Designing a minibinder against a Pseudomonas protein

The target is a putative natural product biosynthesis protein from Pseudomonas, or possibly one domain of it: MRKAEYRAGKGLQLHRHTLFDLCPELLKLDDAQGDKLFRDFIRHFNYRGRVFDWTQHLKLYRWLEQSAYAEALEDEHLEAVMAAAVSLWCEKDRSNYRGVALVHRNSSTMMLGWKAVGSPARSGLEVLPSEFELSLSSDFAFCRVSSRGYPLPQNFKALN

The starting design is a minibinder of 64 residues: MFRKNPFDYTREELLVRLKRDVEYLGNDIEHLENSSDEEDKKLYIMSIEKILDEIDIVIEKLRA

Predicted starting complex, target first:
Amino acid sequence: MRKAEYRAGKGLQLHRHTLFDLCPELLKLDDAQGDKLFRDFIRHFNYRGRVFDWTQHLKLYRWLEQSAYAEALEDEHLEAVMAAAVSLWCEKDRSNYRGVALVHRNSSTMMLGWKAVGSPARSGLEVLPSEFELSLSSDFAFCRVSSRGYPLPQNFKALN
Amino acid sequence: MFRKNPFDYTREELLVRLKRDVEYLGNDIEHLENSSDEEDKKLYIMSIEKILDEIDIVIEKLRA
């Protein structure tokens, strides 16, 4: 079994897995099990290696709205990319903030994510009805939160 | 609606994820080795760095 097990184009498998494992709803956009969508995404964002952070699904969604995929986008896709982004933030963020709040200008939902605090069982995401009348200069806005409680912080930052 | 955190893995799932990440690491190293395009090399190096970060997180969770 020589190089038959080596498949050209199989690189970047973690990024592909992270993209679709966290957001399987995206697979519905692509008849090729996500391979075409992934290649299209990488081609548009293969830029100096600085794209792949907690916001990657948000940047993907921004691009999808301007792509041939735009007509297939549904509310479930938007909610899923927001949940994936918040989940990545909670998993990878090393600051003293305990959570993050994320909104989209056209979404009826707000995502709140919480890091584990002394116990992994306390980490989680809350999906709430969006009641914010934000002056959004961008499609997405977020705010880091120091403690679990209400009211939410007022200083949402636009995603650049 | 309340959505469960997708990173809430059991110990068995963490081990599966670790084995998968090791496989992905090997594949990216092979692509880096075989690439002649300098931009592709940068992309694979970045991917390798992210896999190592992922493995660190998985090991931290297994250690707990």

The target's site includes a helical stretch from A4 to L22, a patch around F52, a polar region around S87, E91 and R94, and a strand around L125. Structures and outcomes alike are computed rather than measured, with each change in binding reflecting how a prediction model scores the interface. Each mutant is made from the best design so far, called the parent, and compared with it.

The starting design has no reliable placement on the target, so its contacts are unknown. What follows from E to L at position 30, in its first helix, and S to V at position 47, in its second?

Result: Predicted affinity is about the same, and the parent stays. The added hydrophobic surface leaves the placement uncertain.

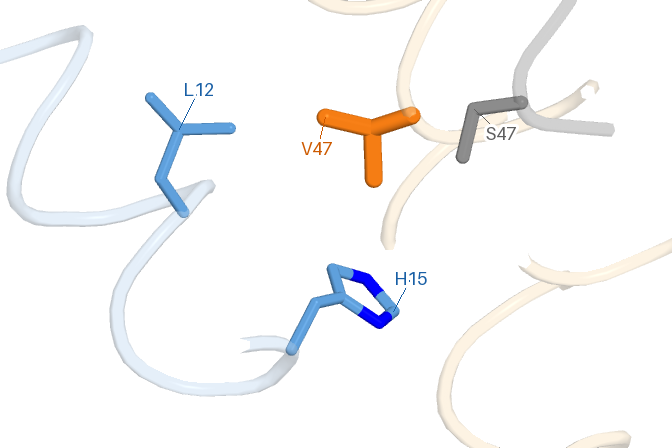
S to V at position 47 near target L12 and H15, with the old side chain gray, the new one orange and target residues blue. The close-ups each come from a single predicted structure, whose polar contacts are dashed; the discussion ignores those that don't recur across predictions.

What about N to I at position 34, L to W at position 43 and K to N at position 61, all in the binder's helices?

Result: This mutant is inferior by the score and is dropped. There are no dependable contacts to explain why.

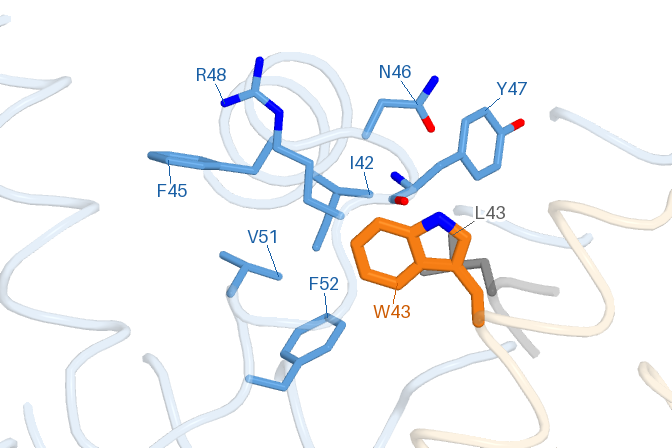
L to W at position 43, with target F45, N46, Y47 and F52.

How does the binder fare with R to H at position 3, in its strand, plus the helical edits E to N at position 30 and E to K at position 54?

Result: The edits are predicted to impair binding. The placement remains unsettled, so the cause is unclear.

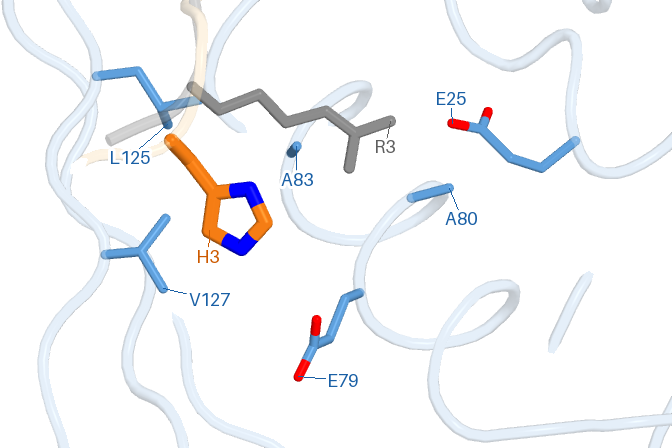
R to H at position 3, with target E79, L125 and V127.

What happens with E to Y at position 30, S to L at position 47 and K to R at position 61?

Result: The mutant is about level with the parent by the score and is not kept. It too lacks a reliable placement.

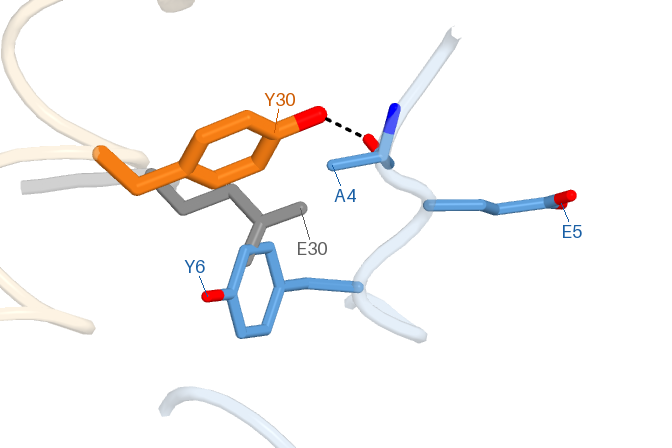
E to Y at position 30, with target A4, E5 and Y6.

What comes of R to W at position 3, F to L at position 7, in the binder's loop, and L to D at position 43?

Result: Predicted affinity falls. The structure is again too uncertain to offer a reason.

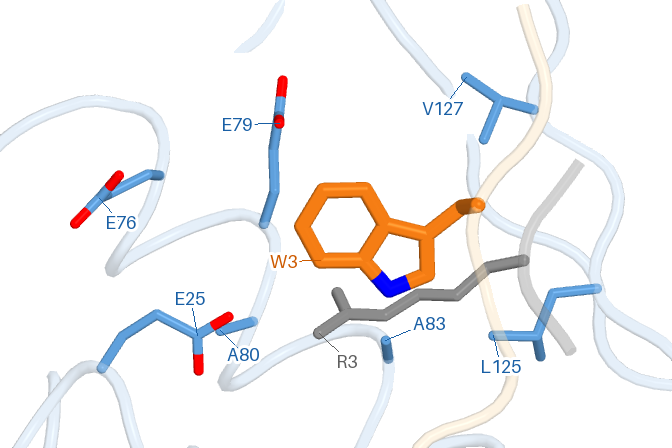
R to W at position 3, with target E79, A83, L125 and V127.

Binder K50 is a long, positively charged residue in the second helix. What does K to S at position 50 do?

Result: The edit is predicted to improve binding, and this mutant becomes the parent. The binder now has a credible placement, with S50 grazing target L14, H15 and F52. A small side chain may let the helix approach a surface where lysine fits poorly.

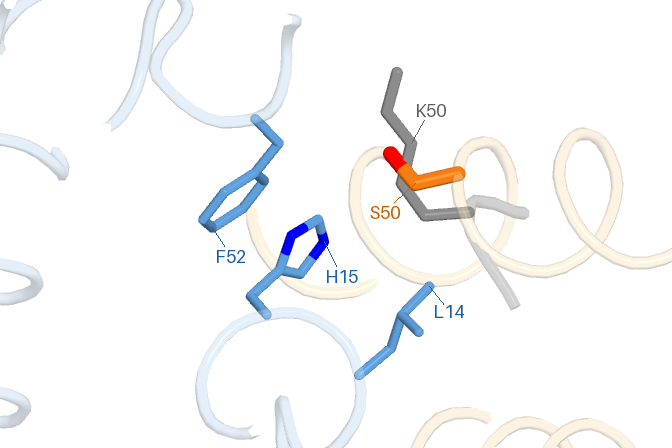
K to S at position 50, with target L14, H15 and F52.

In the first helix, binder D28 hydrogen bonds to the backbone of target L12. How does D to Y at position 28 fare?

Result: Predicted affinity falls sharply, and the binder can no longer be placed reliably. The ring is probably too bulky for a spot so near the target backbone.

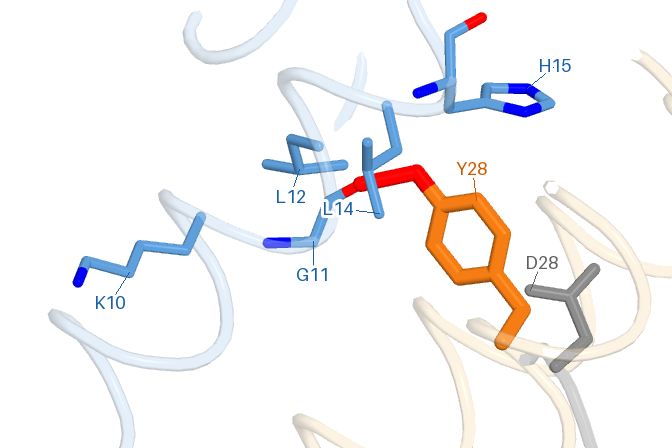
D to Y at position 28, with target G11, L12 and L14.

In the second helix, binder Y44 rests against target L12, and binder D53 forms a salt bridge with target R94. What follows from Y to F at position 44 and D to L at position 53?

Result: This mutant is superior by the score, and both edits carry forward. Binder F44 meets target G11 and L12, while binder L53 lies against target K92. Nonpolar packing may outweigh the lost salt bridge, though neither edit can be credited alone.

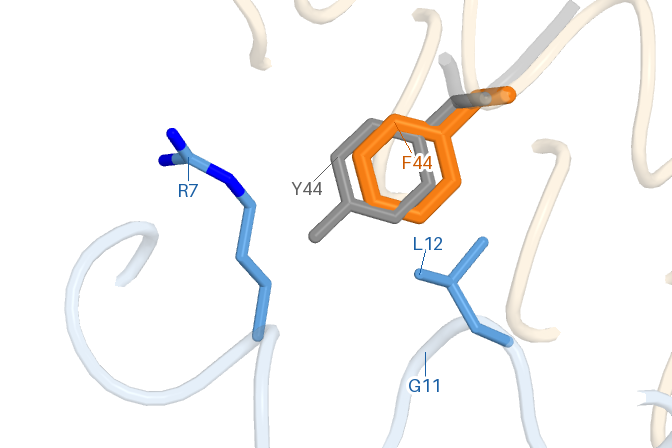
Y to F at position 44, with target R7, G11 and L12.

Binder F7 nestles among target L22, S87, L88 and E91. Binder H31 touches target R7 and G11 and hydrogen bonds to the former's backbone, while binder I51 contacts target L14. What about F to R at position 7, H to A at position 31 and I to V at position 51?

Result: Predicted affinity hardly moves, and the parent stays. The binder shifts, with its R7 grazing target A116, its A31 grazing target G11 and its V51 still on target L14. A new salt bridge from binder R17 to target E91 may help offset contacts lost by binder M1 and P6.

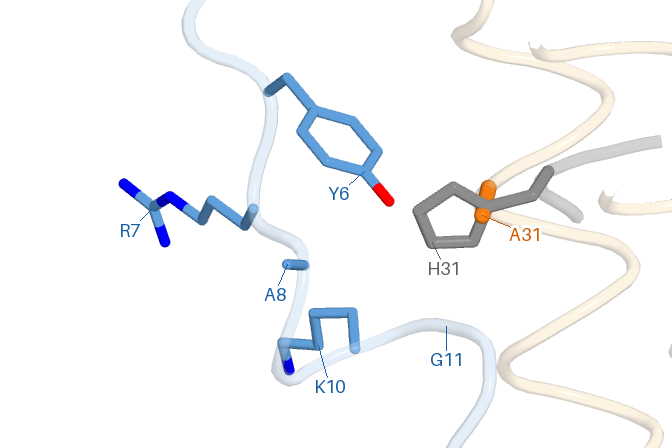
H to A at position 31, with target R7, K10 and G11.

Binder D28 still bonds to the backbone of target L12. What does D to T at position 28 do?

Result: The edit is predicted to diminish binding. Threonine only brushes target G11, and binder F44 leaves target L12. Losing that packing and the hydrogen bond seems to cost this parent more than it gains from a new salt bridge between binder R3 and target E79.

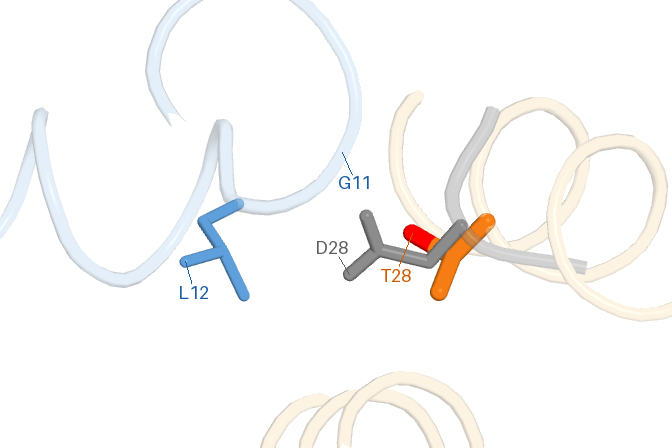
D to T at position 28, with target G11 and L12.

Binder M1 and R3 pair backbone to backbone with target V127 and L125, and binder F7 sits by target L22 and E91. What happens with M to F at position 1, R to K at position 3 and F to I at position 7?

Result: The mutant is inferior by the score. Binder F1 finds no lasting contact, K3 grazes target L22, and I7 lies on target E91 and A116. The lost strand pairing is a plausible cause, but no single edit can be blamed.

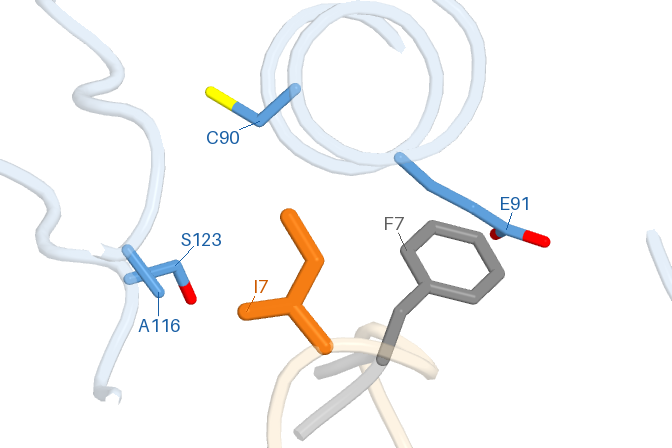
F to I at position 7, with target E91 and A116 and the old binder laid onto the new pose.

Binder H31 lies against target R7 and G11, bonding to the backbone of that arginine. How does H to D at position 31 fare?

Result: Predicted affinity falls. Aspartate bonds to the backbone of target G11 instead, while binder F44 loses target G11 and binder L53 loses target K92. The new bond may hold the helices in a less favorable position.

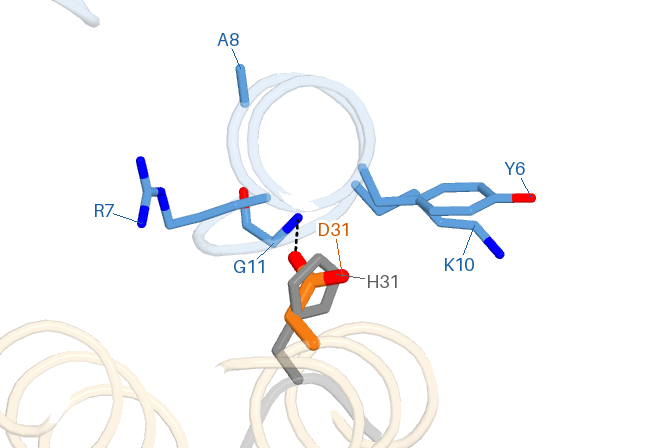
H to D at position 31, with target R7, K10 and G11.

Binder F2 covers target S123, G124 and E126. Binder L53 and I57 both touch target K92, and I57 also reaches target E91. What comes of F to I at position 2, L to Y at position 53 and I to D at position 57?

Result: The edits are predicted to impair binding severely. Binder I2 keeps only target E126, and Y53 moves to target F52, which binder L43 and M46 lose. Binder D57 forms a salt bridge with target R94 but sits near the like charge of target E91. Repulsion and lost packing may both contribute.

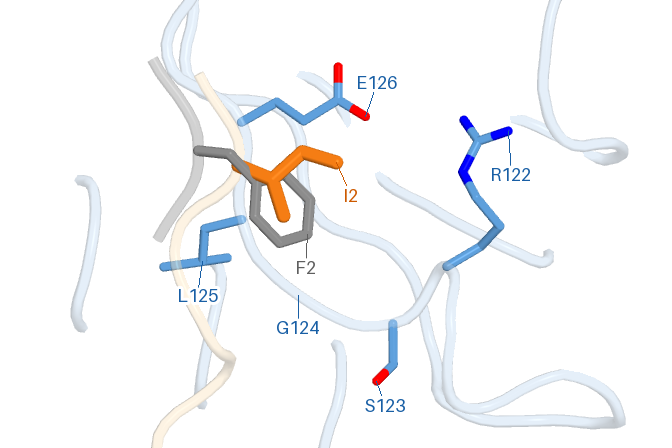
F to I at position 2, with target S123, G124 and E126.

Binder F7 still contacts target L22, S87, L88 and E91. What does F to R at position 7 do alone?

Result: Predicted binding is essentially unchanged, so the parent stays. The binder shifts and the arginine only skims target A116. New contacts from binder F2 to target L14, T18 and L22 may compensate for those lost along the binder's strand and loop.

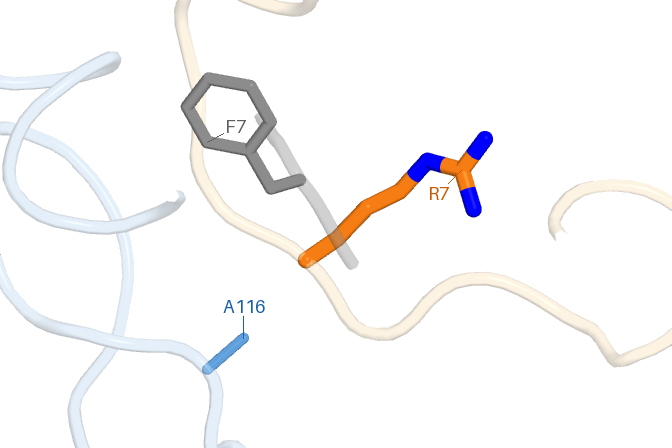
F to R at position 7, with target A116 and the old binder laid onto the new pose.

Binder E54, in the second helix, presses against target L14. What follows from E to D at position 54?

Result: Predicted affinity rises greatly, making this mutant the parent. Aspartate only grazes target L14, while binder N5 gains a hydrogen bond to target S123 and binder R17 a salt bridge with target E91. The charge is unchanged, so the shorter side chain probably lets the surrounding interface settle.

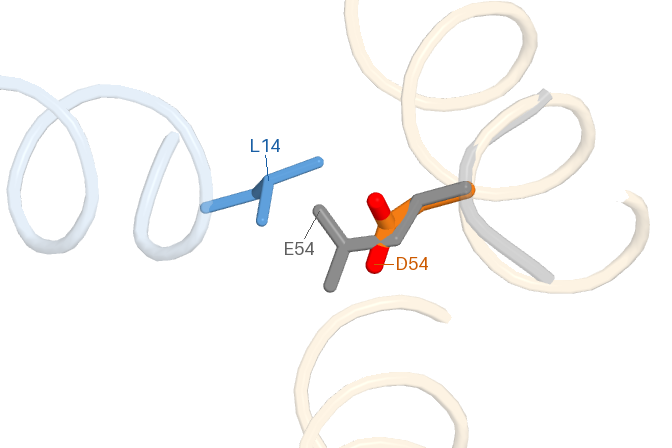
E to D at position 54, with target L14.

In the first helix, binder Y24 spans target Q13, L14 and H17. In the second, D40 brushes target Y47 and I57 meets target E91 and K92. What about Y to I at position 24, D to G at position 40 and I to A at position 57?

Result: This mutant is far inferior by the score and has no reliable placement. Smaller side chains may remove important packing, and glycine may loosen the helix, but the effects cannot be separated.

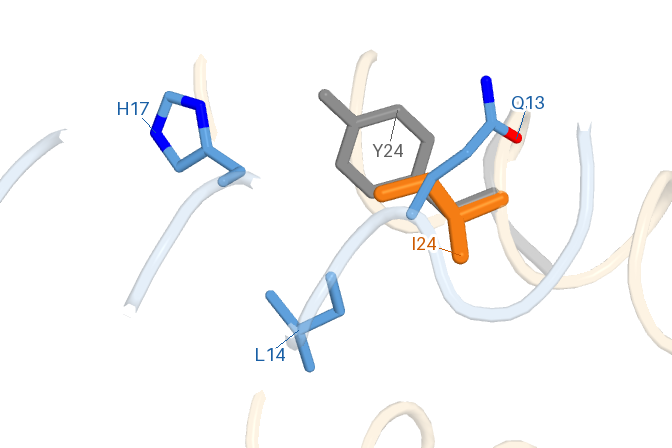
Y to I at position 24, with target Q13, L14 and H17 and the mutant laid onto the parent's pose.

Binder P6, in the loop, tucks against target L22 and S87. How does P to A at position 6 fare?

Result: The edit is predicted to diminish binding greatly. Alanine makes only glancing contact with target L22, S87 and E91, and binder D54 ends up near the like charge of target E91. Proline likely supplies both packing and a rigid loop shape.

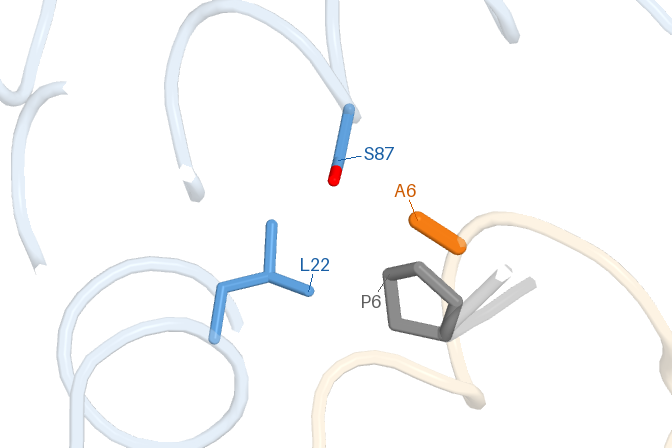
P to A at position 6, with target L22 and S87.

Binder F7 touches target L22, S87, L88 and E91, and binder D28 bonds to the backbone of target L12. Binder H31 bonds to the backbone of target R7 and lies along target R7, A8, K10 and G11. What happens with F to R at position 7, D to T at position 28 and H to E at position 31?

Result: Together they are predicted to boost binding, and the mutant becomes the parent. Binder R7 stays on target L22 and S87 and forms a salt bridge with target E91. Binder T28 rests on target G11, binder E31 lies along target R7, K10 and G11, and binder S47 gains a hydrogen bond to the backbone of target G11. Glutamate may suit these basic neighbors, with a reach that aspartate lacks. Made singly in an earlier parent, the edit at position 7 is neutral and that at position 28 unfavorable, so context seems to matter and no edit earns sole credit.

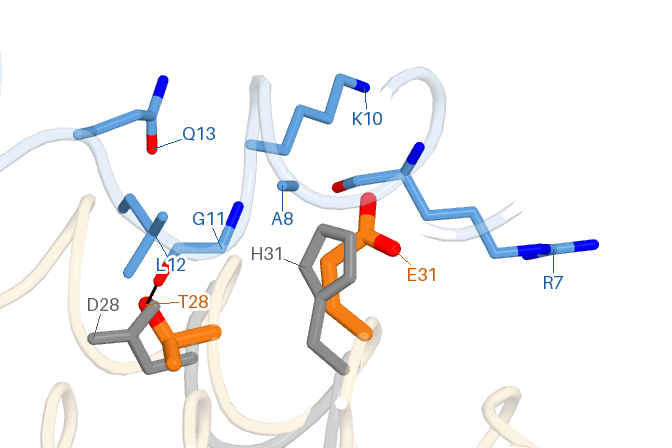
H to E at position 31 and D to T at position 28, with target R7, K10, G11 and L12.

In the first helix, binder R20 hydrogen bonds to target H17, and Y24 covers target Q13, L14 and H17. What comes of R to K at position 20 and Y to H at position 24?

Result: Predicted affinity falls steeply. Binder K20 has no stable contact, and H24 keeps target Q13 and L14 but not H17. Hydrogen bonds from binder N27 to target Q13 and from binder S50 to target H15 also vanish. Releasing target H17 may unsettle the neighboring polar network.

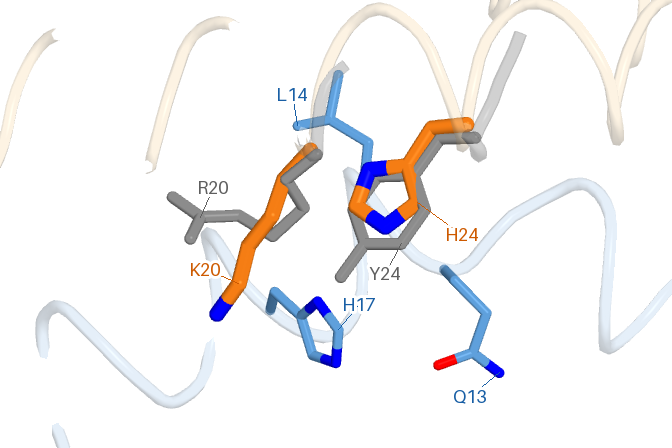
Y to H at position 24 and R to K at position 20, with target Q13, L14 and H17.

The best design differs from the start by carrying R7, T28, E31, F44, S50, L53 and D54. It is far superior by the score, and its interface is predicted with confidence.

Its sequence is: MFRKNPRDYTREELLVRLKRDVEYLGNTIEELENSSDEEDKKLFIMSIESILLDIDIVIEKLRA

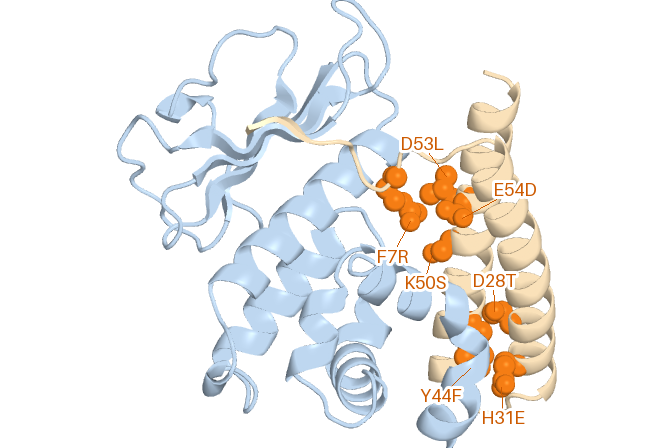
The whole final complex, with the target pale blue, the binder pale orange and the side chains that differ from the start as orange spheres.

The predictions favor a binder whose strand pairs with target L125 through the backbone of position 3, with an aromatic F2 alongside and a rigid P6 against target L22 and S87. In the first helix, they favor the long R20 and aromatic Y24 around target H17. Around target E91 they favor positive partners at binder positions 17 and 61, with nonpolar I57 nearby. Binder R7, T28 and E31 are supported as a group, and the hydrophobic F44 and L53 as a pair.

The clearest individual gains come from short side chains at binder positions 50 and 54, facing target L14 and H15. The predictions disfavor a bulky ring at binder position 28, aspartate at 31 and alanine at 6, along with combinations that break the strand pairing, release target H17 or replace binder I57 with a small or acidic residue.